Minibinder variants against a TerB family tellurite resistance protein

A tyrosine at the very end of the target chain marked one edge of the site, offering both an aromatic ring and backbone groups for hydrogen bonding. The target was a TerB family tellurite resistance protein from Flavobacteriaceae. All structures and effects on binding described here were computed, not measured.

Target sequence: MKNKLAKWSKSELKIYILLLSAKIDQEQSEAEINLIKSKTDPETFDKLYNEFCCDEEDDCFEKIEDAINHHEYTPTELNKLKQEILEVFLSDKNFSPKERYLERVFDNILY

Starting binder: PPPKKTRRERRLALRLFAAVLRMNDAEFDRWAAALAEIEQNPFWSDAQLETMLDSYERIMAQR

Predicted complex (target, then binder):
Amino acid sequence: MKNKLAKWSKSELKIYILLLSAKIDQEQSEAEINLIKSKTDPETFDKLYNEFCCDEEDDCFEKIEDAINHHEYTPTELNKLKQEILEVFLSDKNFSPKERYLERVFDNILY
Amino acid sequence: PPPKKTRRERRLALRLFAAVLRMNDAEFDRWAAALAEIEQNPFWSDAQLETMLDSYERIMAQR
Repeated sequence: MKNKLAKWSKSELKIYILLLSAKIDQEQSEAEINLIKSKTDPETFDKLYNEFCCDEEDDCFEKIEDAINHHEYTPTELNKLKQEILEVFLSDKNFSPKERYLERVFDNILY
Repeated sequence: PPPKKTRRERRLALRLFAAVLRMNDAEFDRWAAALAEIEQNPFWSDAQLETMLDSYERIMAQR
């Protein structure tokens, strides 16, 4: 029975959020996917990608909600997670109003 | 310090995340301009999140 174990580690949740973001943004470039791959090991990436490809958007939301609720994040851990996710979206762009909004949206998701 | 988000608040915020990513620059500018006073808050209530999503739906209806 796996009910006492988190479905995902904190690192796996990060990767899943990044995959969802890349799909929604419609910029699933090879460069963006390679950047996501670089943040974890190949085995973990393949596991998450194979699951992600079968998930509908509402399924993704439910899984993210459950993962956040299952883990006990400290404020420092939440800020680190937020910054790592935003780094992917902000890497080579000037801060824009959209990117500032995304930062605040993540505050409302992760806290 | 902000209170922990409820499951409903978190779901609304996730839907907003997807909405912001889906809007092109012109749509985002119109959407954000309509919501300037809500934007000033670092954490949004259920009612504020619903207002933001309702505005998004109106933008998408214009496509």

The binder's first helix lay along a hydrophobic surface that included target I24, F61, L102 and I109, with arginines facing the acidic E57, E65 and D66. Its second helix covered target Y101, and its loops reached N108 and the terminal Y111. Each mutant was compared with its parent, the best design up to that point.

Mutant 1. K5R with E39L was predicted to weaken binding. Binder R5 reproduced the lysine's contacts with target N108 and Y111. L39, in the second helix, rested against target Y101 and R104 but gave up the glutamate's salt bridge to R100 and its backbone hydrogen bond to R104. A leucine may have fitted poorly beside these arginines, though the pair was not separated.

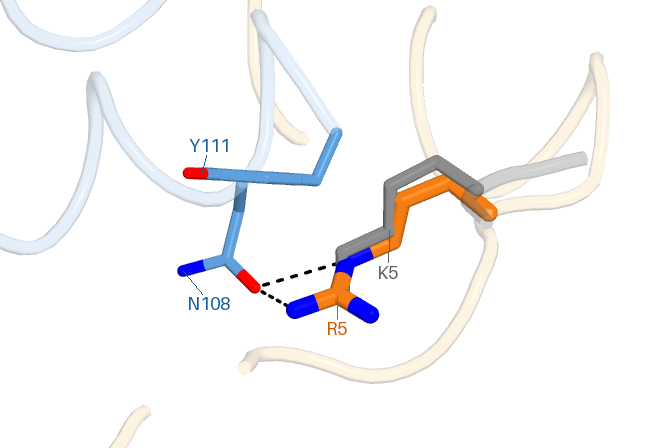
K5R beside target N108 and Y111, with the old side chain in gray, the new one in orange and target residues in blue. Only one of the repeated predictions is pictured each time, with dashes for its possible hydrogen bonds; the description keeps to bonds found in a majority of the models.

Mutant 2. F28L alone was predicted to strengthen binding. In the binder's second helix, the phenylalanine had touched target P97, K98 and Y101; the leucine kept K98 and Y101. Elsewhere, binder F17 reached target L20 and I24, and binder P2 met Y111. The smaller hydrophobic side chain may have let the first helix settle more closely. This mutant became the parent.

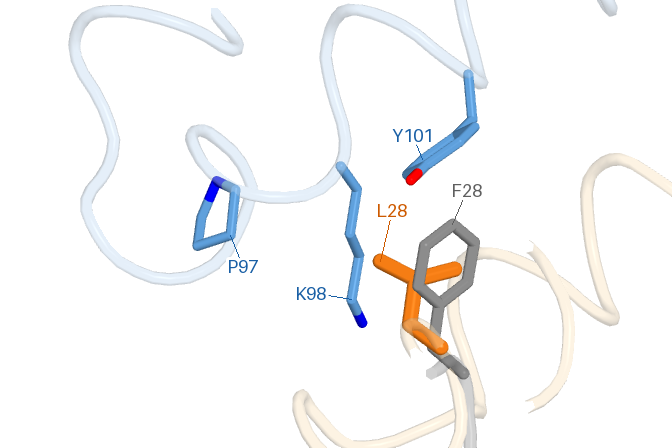
F28L with target P97, K98 and Y101.

Mutant 3. P2R with F17L left predicted binding about the same. Binder R2 stayed against target Y111 and added a hydrogen bond to its backbone, while binder K5 and R10 lost theirs. In the first helix, L17 held target F106 and I109 but no longer reached L20, S21, I24 or L102. Gains and losses may have cancelled, and the parent was kept.

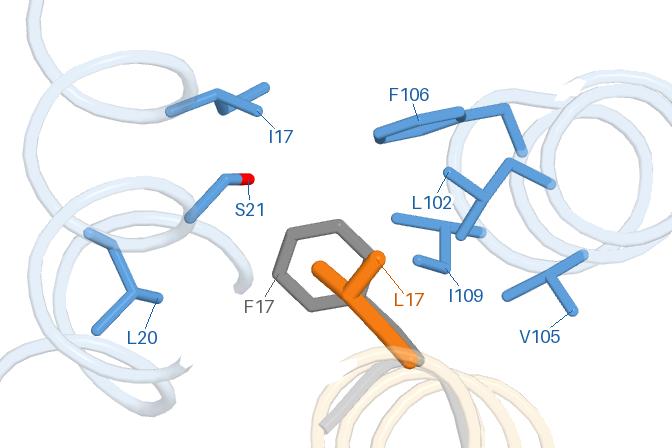
F17L among target residues including L20, S21, L102, F106 and I109.

Mutant 4. K5R and E39L, now on the F28L background, were expected to give a much weaker binder. Binder R5 again matched the lysine at target N108 and Y111. L39 retained the backbone hydrogen bond to target R104 and added packing against Y101 and R104, while the first helix lost contact with target L20 and I64. In this parent E39 had no salt bridge to lose, so disturbed packing of the first helix was a more plausible cause.

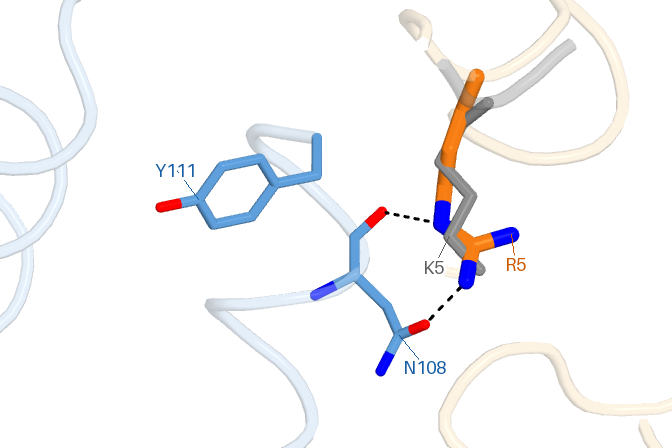
K5R next to target N108 and Y111.

Mutant 5. Combining L28T with E39L was predicted to weaken binding. Where binder L28 had lain against target K98 and Y101, the short, polar threonine only grazed Y101. L39 gained contact with target Y101 and V105, but binder F17 withdrew from target L20 and I24. Poorer hydrophobic cover at position 28 could have contributed, although E39L had also appeared in the earlier weaker mutants.

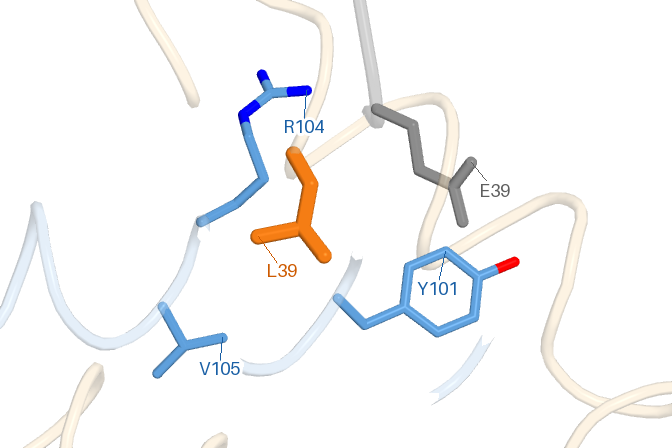
E39L near target Y101, R104 and V105, with the old binder superimposed on the new pose.

Mutant 6. E9Q made no appreciable difference to predicted binding. Neither glutamate nor glutamine at this first-helix position held a lasting contact with the target, which probably explained why removing the charge mattered little. Binder K5 and R10 lost hydrogen bonds at the target's C-terminal end without evident cost. The parent was unchanged.

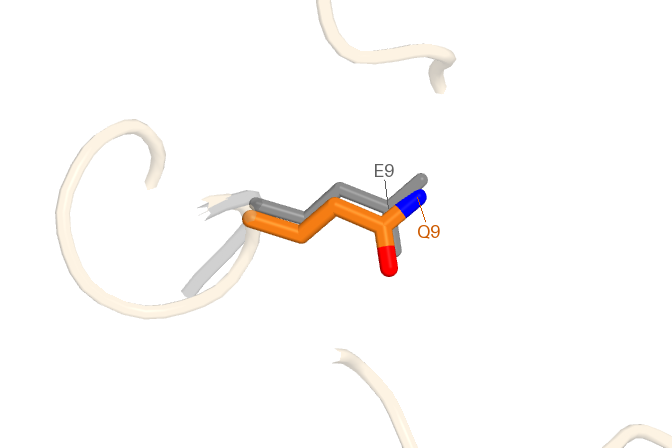
E9Q, with no target residue near enough to be drawn.

Mutant 7. K5R together with E9Q was expected to give a stronger binder. Binder R5 kept the hydrogen bonds and packing at target N108 and Y111, and Q9 just brushed N108. Binder R11 regained a backbone hydrogen bond to target E65, and R15 returned to target F61. Since E9Q alone had been neutral, the gain pointed to R5, by itself or with Q9, and cast further suspicion on E39L in mutants 1 and 4. Arginine's broad guanidinium group may have made the same contacts more favorably. Both mutations were carried forward.

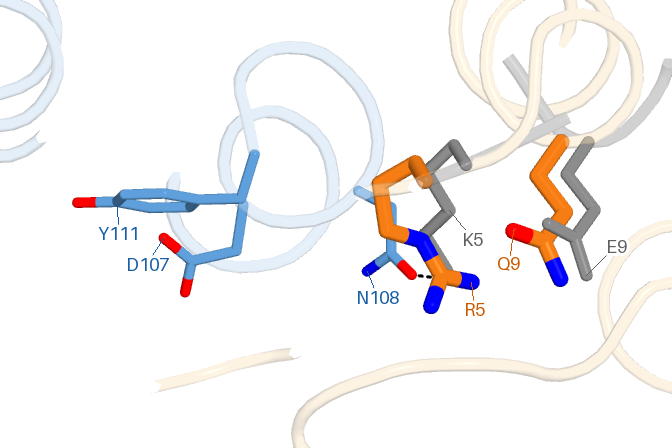
K5R and E9Q with target D107, N108 and Y111.

Mutant 8. R15A with L21P was predicted to weaken binding sharply. Binder A15 scarcely reached target F61, on which the arginine had rested. P21 kept target I24 and L102 but lost S21, F95 and the backbone hydrogen bond to K98; neighboring binder V20 lost its bond to K98 too. Proline probably distorted the end of the first helix, though its share could not be separated from the alanine's.

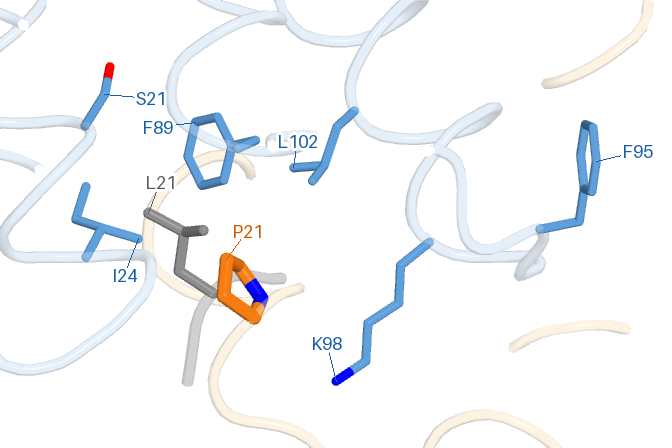
L21P surrounded by target S21, I24, F89, F95, K98 and L102.

Mutant 9. The mutant carrying R5A and R10H was expected to be a far weaker binder. Binder A5 retained only packing against target Y111. H10 touched target I109, but lacked the arginine's contact with I68 and its hydrogen bonds to the backbone of I109 and Y111. The salt bridge from binder R7 to target E65 also disappeared. Together, the shorter side chains appeared unable to hold the target's C-terminus.

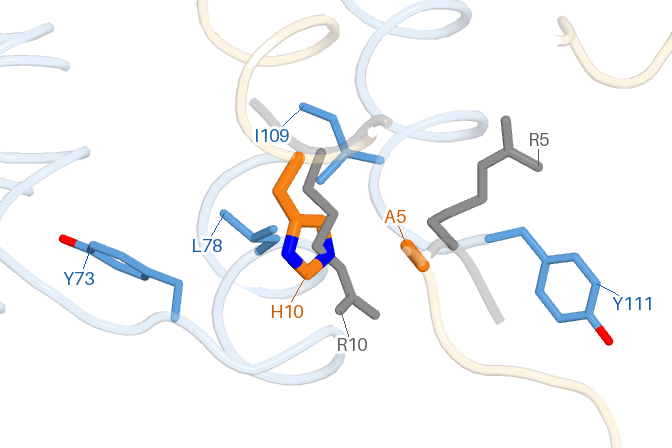
R10H and R5A with target Y73, L78, I109 and Y111, the old binder overlaid on the new pose.

Mutant 10. With V20I, predicted binding was essentially unchanged. Near the end of the binder's first helix, isoleucine preserved the valine's backbone hydrogen bond to target K98 and its packing against K98 and L102, and also reached Y101. There seemed to be room for the extra carbon but little reward for it, and valine was retained.

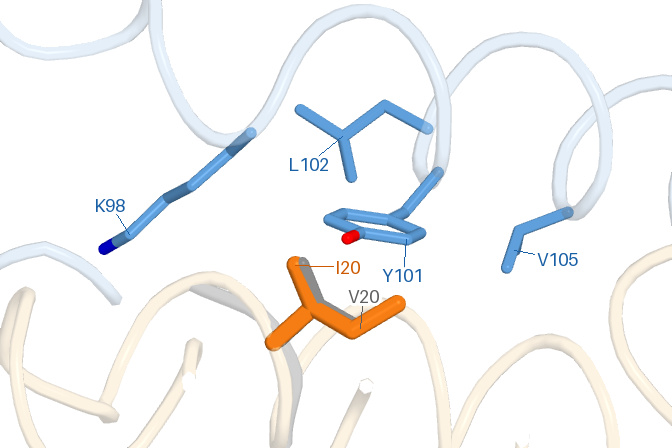
V20I against target K98, Y101, L102 and V105.

Mutant 11. R5T on its own was predicted to weaken binding greatly. The threonine hydrogen bonded to the backbone of target N108 and Y111, but no longer packed against either residue. Binder R10 lost its bond to Y111, and binder R11 and L14 lost contacts with target E65. This single change suggested that hydrogen bonding at position 5 was insufficient without a long side chain to lie along the target.

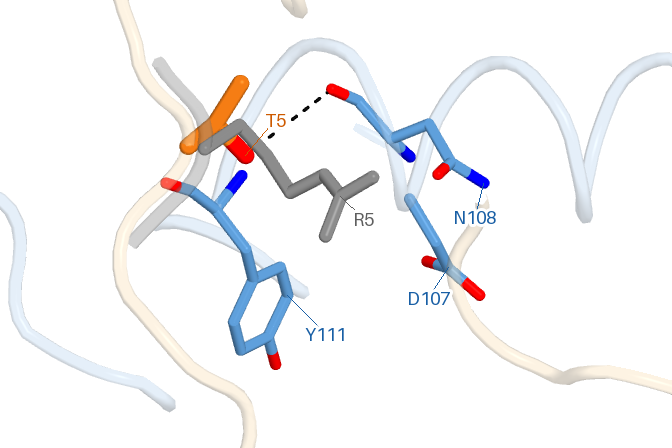
R5T beside target D107, N108 and Y111.

Mutant 12. E39P with P42S was expected to bind about as well as the parent. Binder E39 had formed a salt bridge with target R100 and touched Y101, whereas P39 made no stable contact. In the following loop, S42 lost the proline's backbone hydrogen bond to target N108. These interactions appeared dispensable, so any harm from E39L more likely came from introducing leucine than from removing glutamate. Neither mutation was kept.

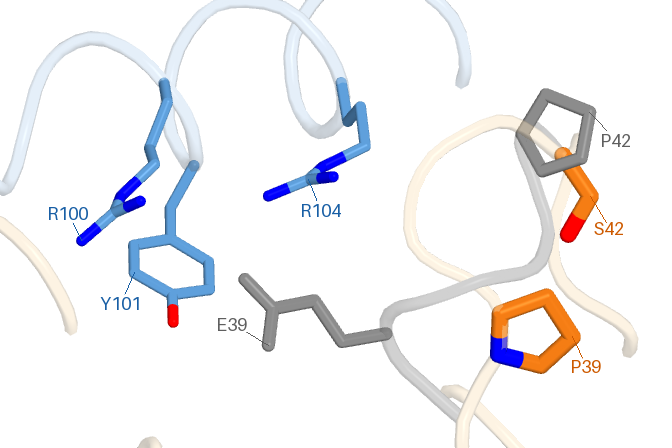
P42S and E39P with target R100, Y101 and R104.

Mutant 13. F17L with L35N was predicted to strengthen binding. Binder L17 kept target F106 and I109 while giving up the ring's contacts with L20, S21, I24 and L102. Position 35, in the second helix, had no persistent target contact before or after, and binder L28 newly touched target P97. The contacts did not readily explain the gain, and neither mutation had been tested alone. This mutant became the parent.

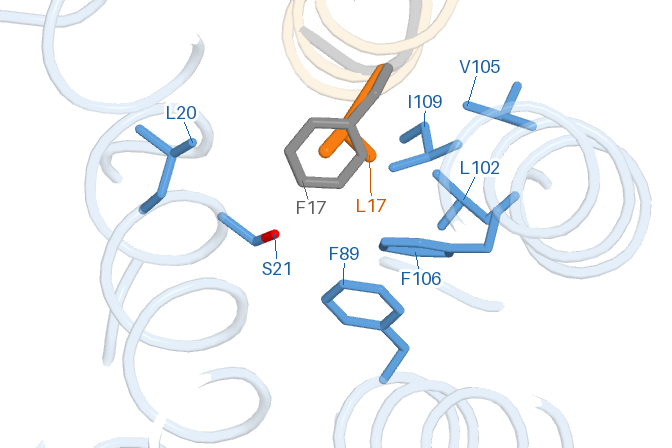
F17L amid target L20, S21, F89, L102, V105, F106 and I109.

Mutant 14. R5L with F43Y was expected to give a weaker binder. Binder L5 lay against target N108, I109 and Y111 and kept the backbone pairing with Y111, but lost the hydrogen bond to N108. In the loop after the second helix, Y43 held target D107 and let go of Y111. Either the missing polar tip at position 5 or the lost aromatic contact could have been responsible.

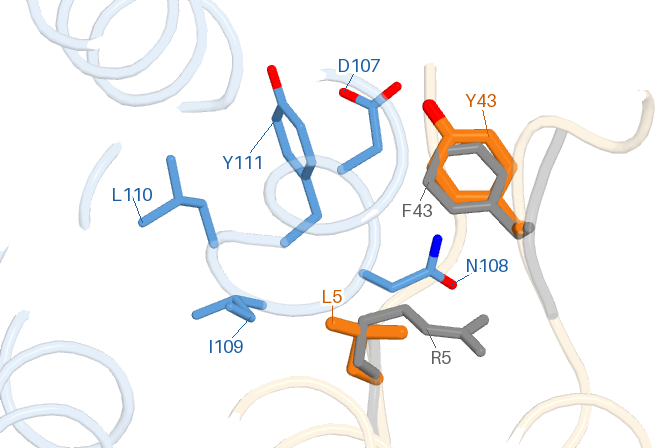
R5L and F43Y around target D107, N108, I109, L110 and Y111.

Mutant 15. Pairing R10K with L28V was predicted to weaken binding. Binder R10 had touched target I68 and hydrogen bonded to the backbone of I109, L110 and Y111; lysine touched I109 and bonded only to Y111. V28 kept target P97 and K98 but fell short of Y101, and binder V20 lost its hold on K98. Both changes were plausible causes, since lysine spans backbone oxygens less readily than arginine and valine has less reach than leucine.

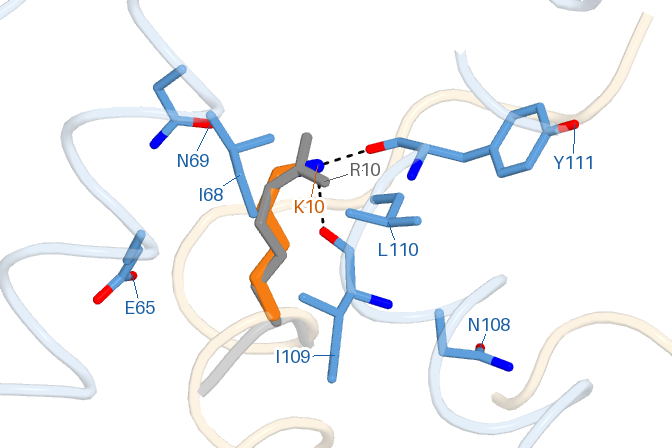
R10K with target E65, I68, N69 and N108 through Y111.

Mutant 16. A18I was predicted to leave binding much as it was. In the binder's first helix, alanine had touched only target I24, while isoleucine extended to L20 and F61 as well. The hydrophobic surface apparently accommodated the larger group, but the added contact brought no clear benefit, and the parent stood.

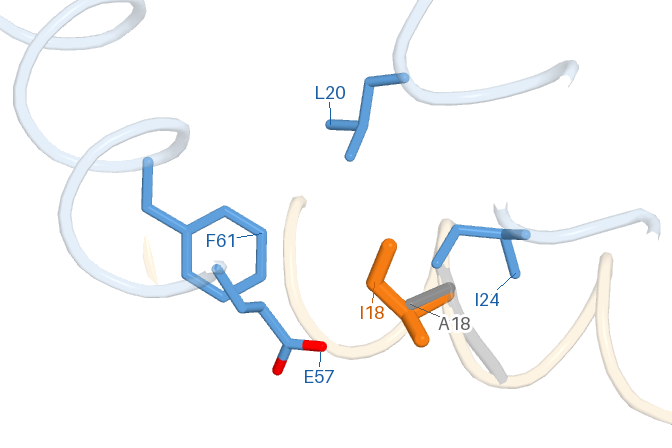
A18I near target L20, I24, E57 and F61.

The best design overall was mutant 13, which carried K5R, E9Q, F17L, F28L and L35N. It was expected to be a much stronger binder than the start, and its interface was modelled with confidence.

Final binder: PPPKRTRRQRRLALRLLAAVLRMNDAELDRWAAANAEIEQNPFWSDAQLETMLDSYERIMAQR

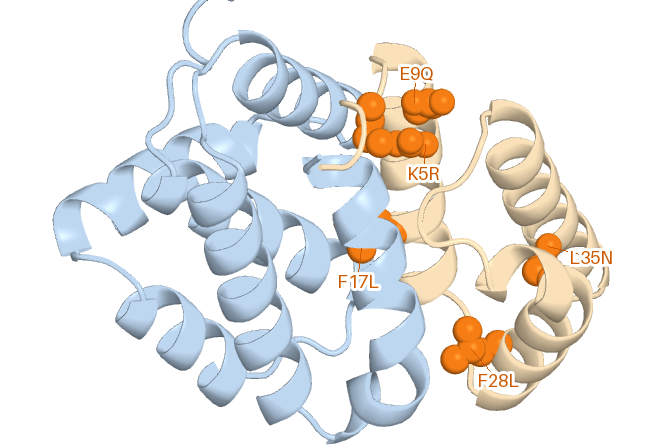
The whole final complex, with the target in pale blue, the binder in pale orange and side chains that differ from the start as orange spheres.

The predictions favored a binder that held the target's C-terminal end with long hydrogen-bond donors. Arginine at binder position 5 combined packing and hydrogen bonding at target N108 and Y111, and arginine at 10 engaged the backbone from I109 to Y111. Along the first helix, binder L14, L17, V20 and L21 covered the hydrophobic surface, flanked by salt bridges from R7, R11 and R22, although L14 and these flanking arginines were never varied. At binder position 28, against target K98 and Y101, leucine was favored over phenylalanine. Extra bulk at binder positions 18 and 20 was merely tolerated.

The clearest thing to avoid in the binder was threonine at 5. On the evidence of paired mutations only, the predictions also disfavored alanine or leucine at 5, histidine or lysine at 10, alanine at 15, proline at 21, threonine or valine at 28, leucine at 39 and tyrosine at 43.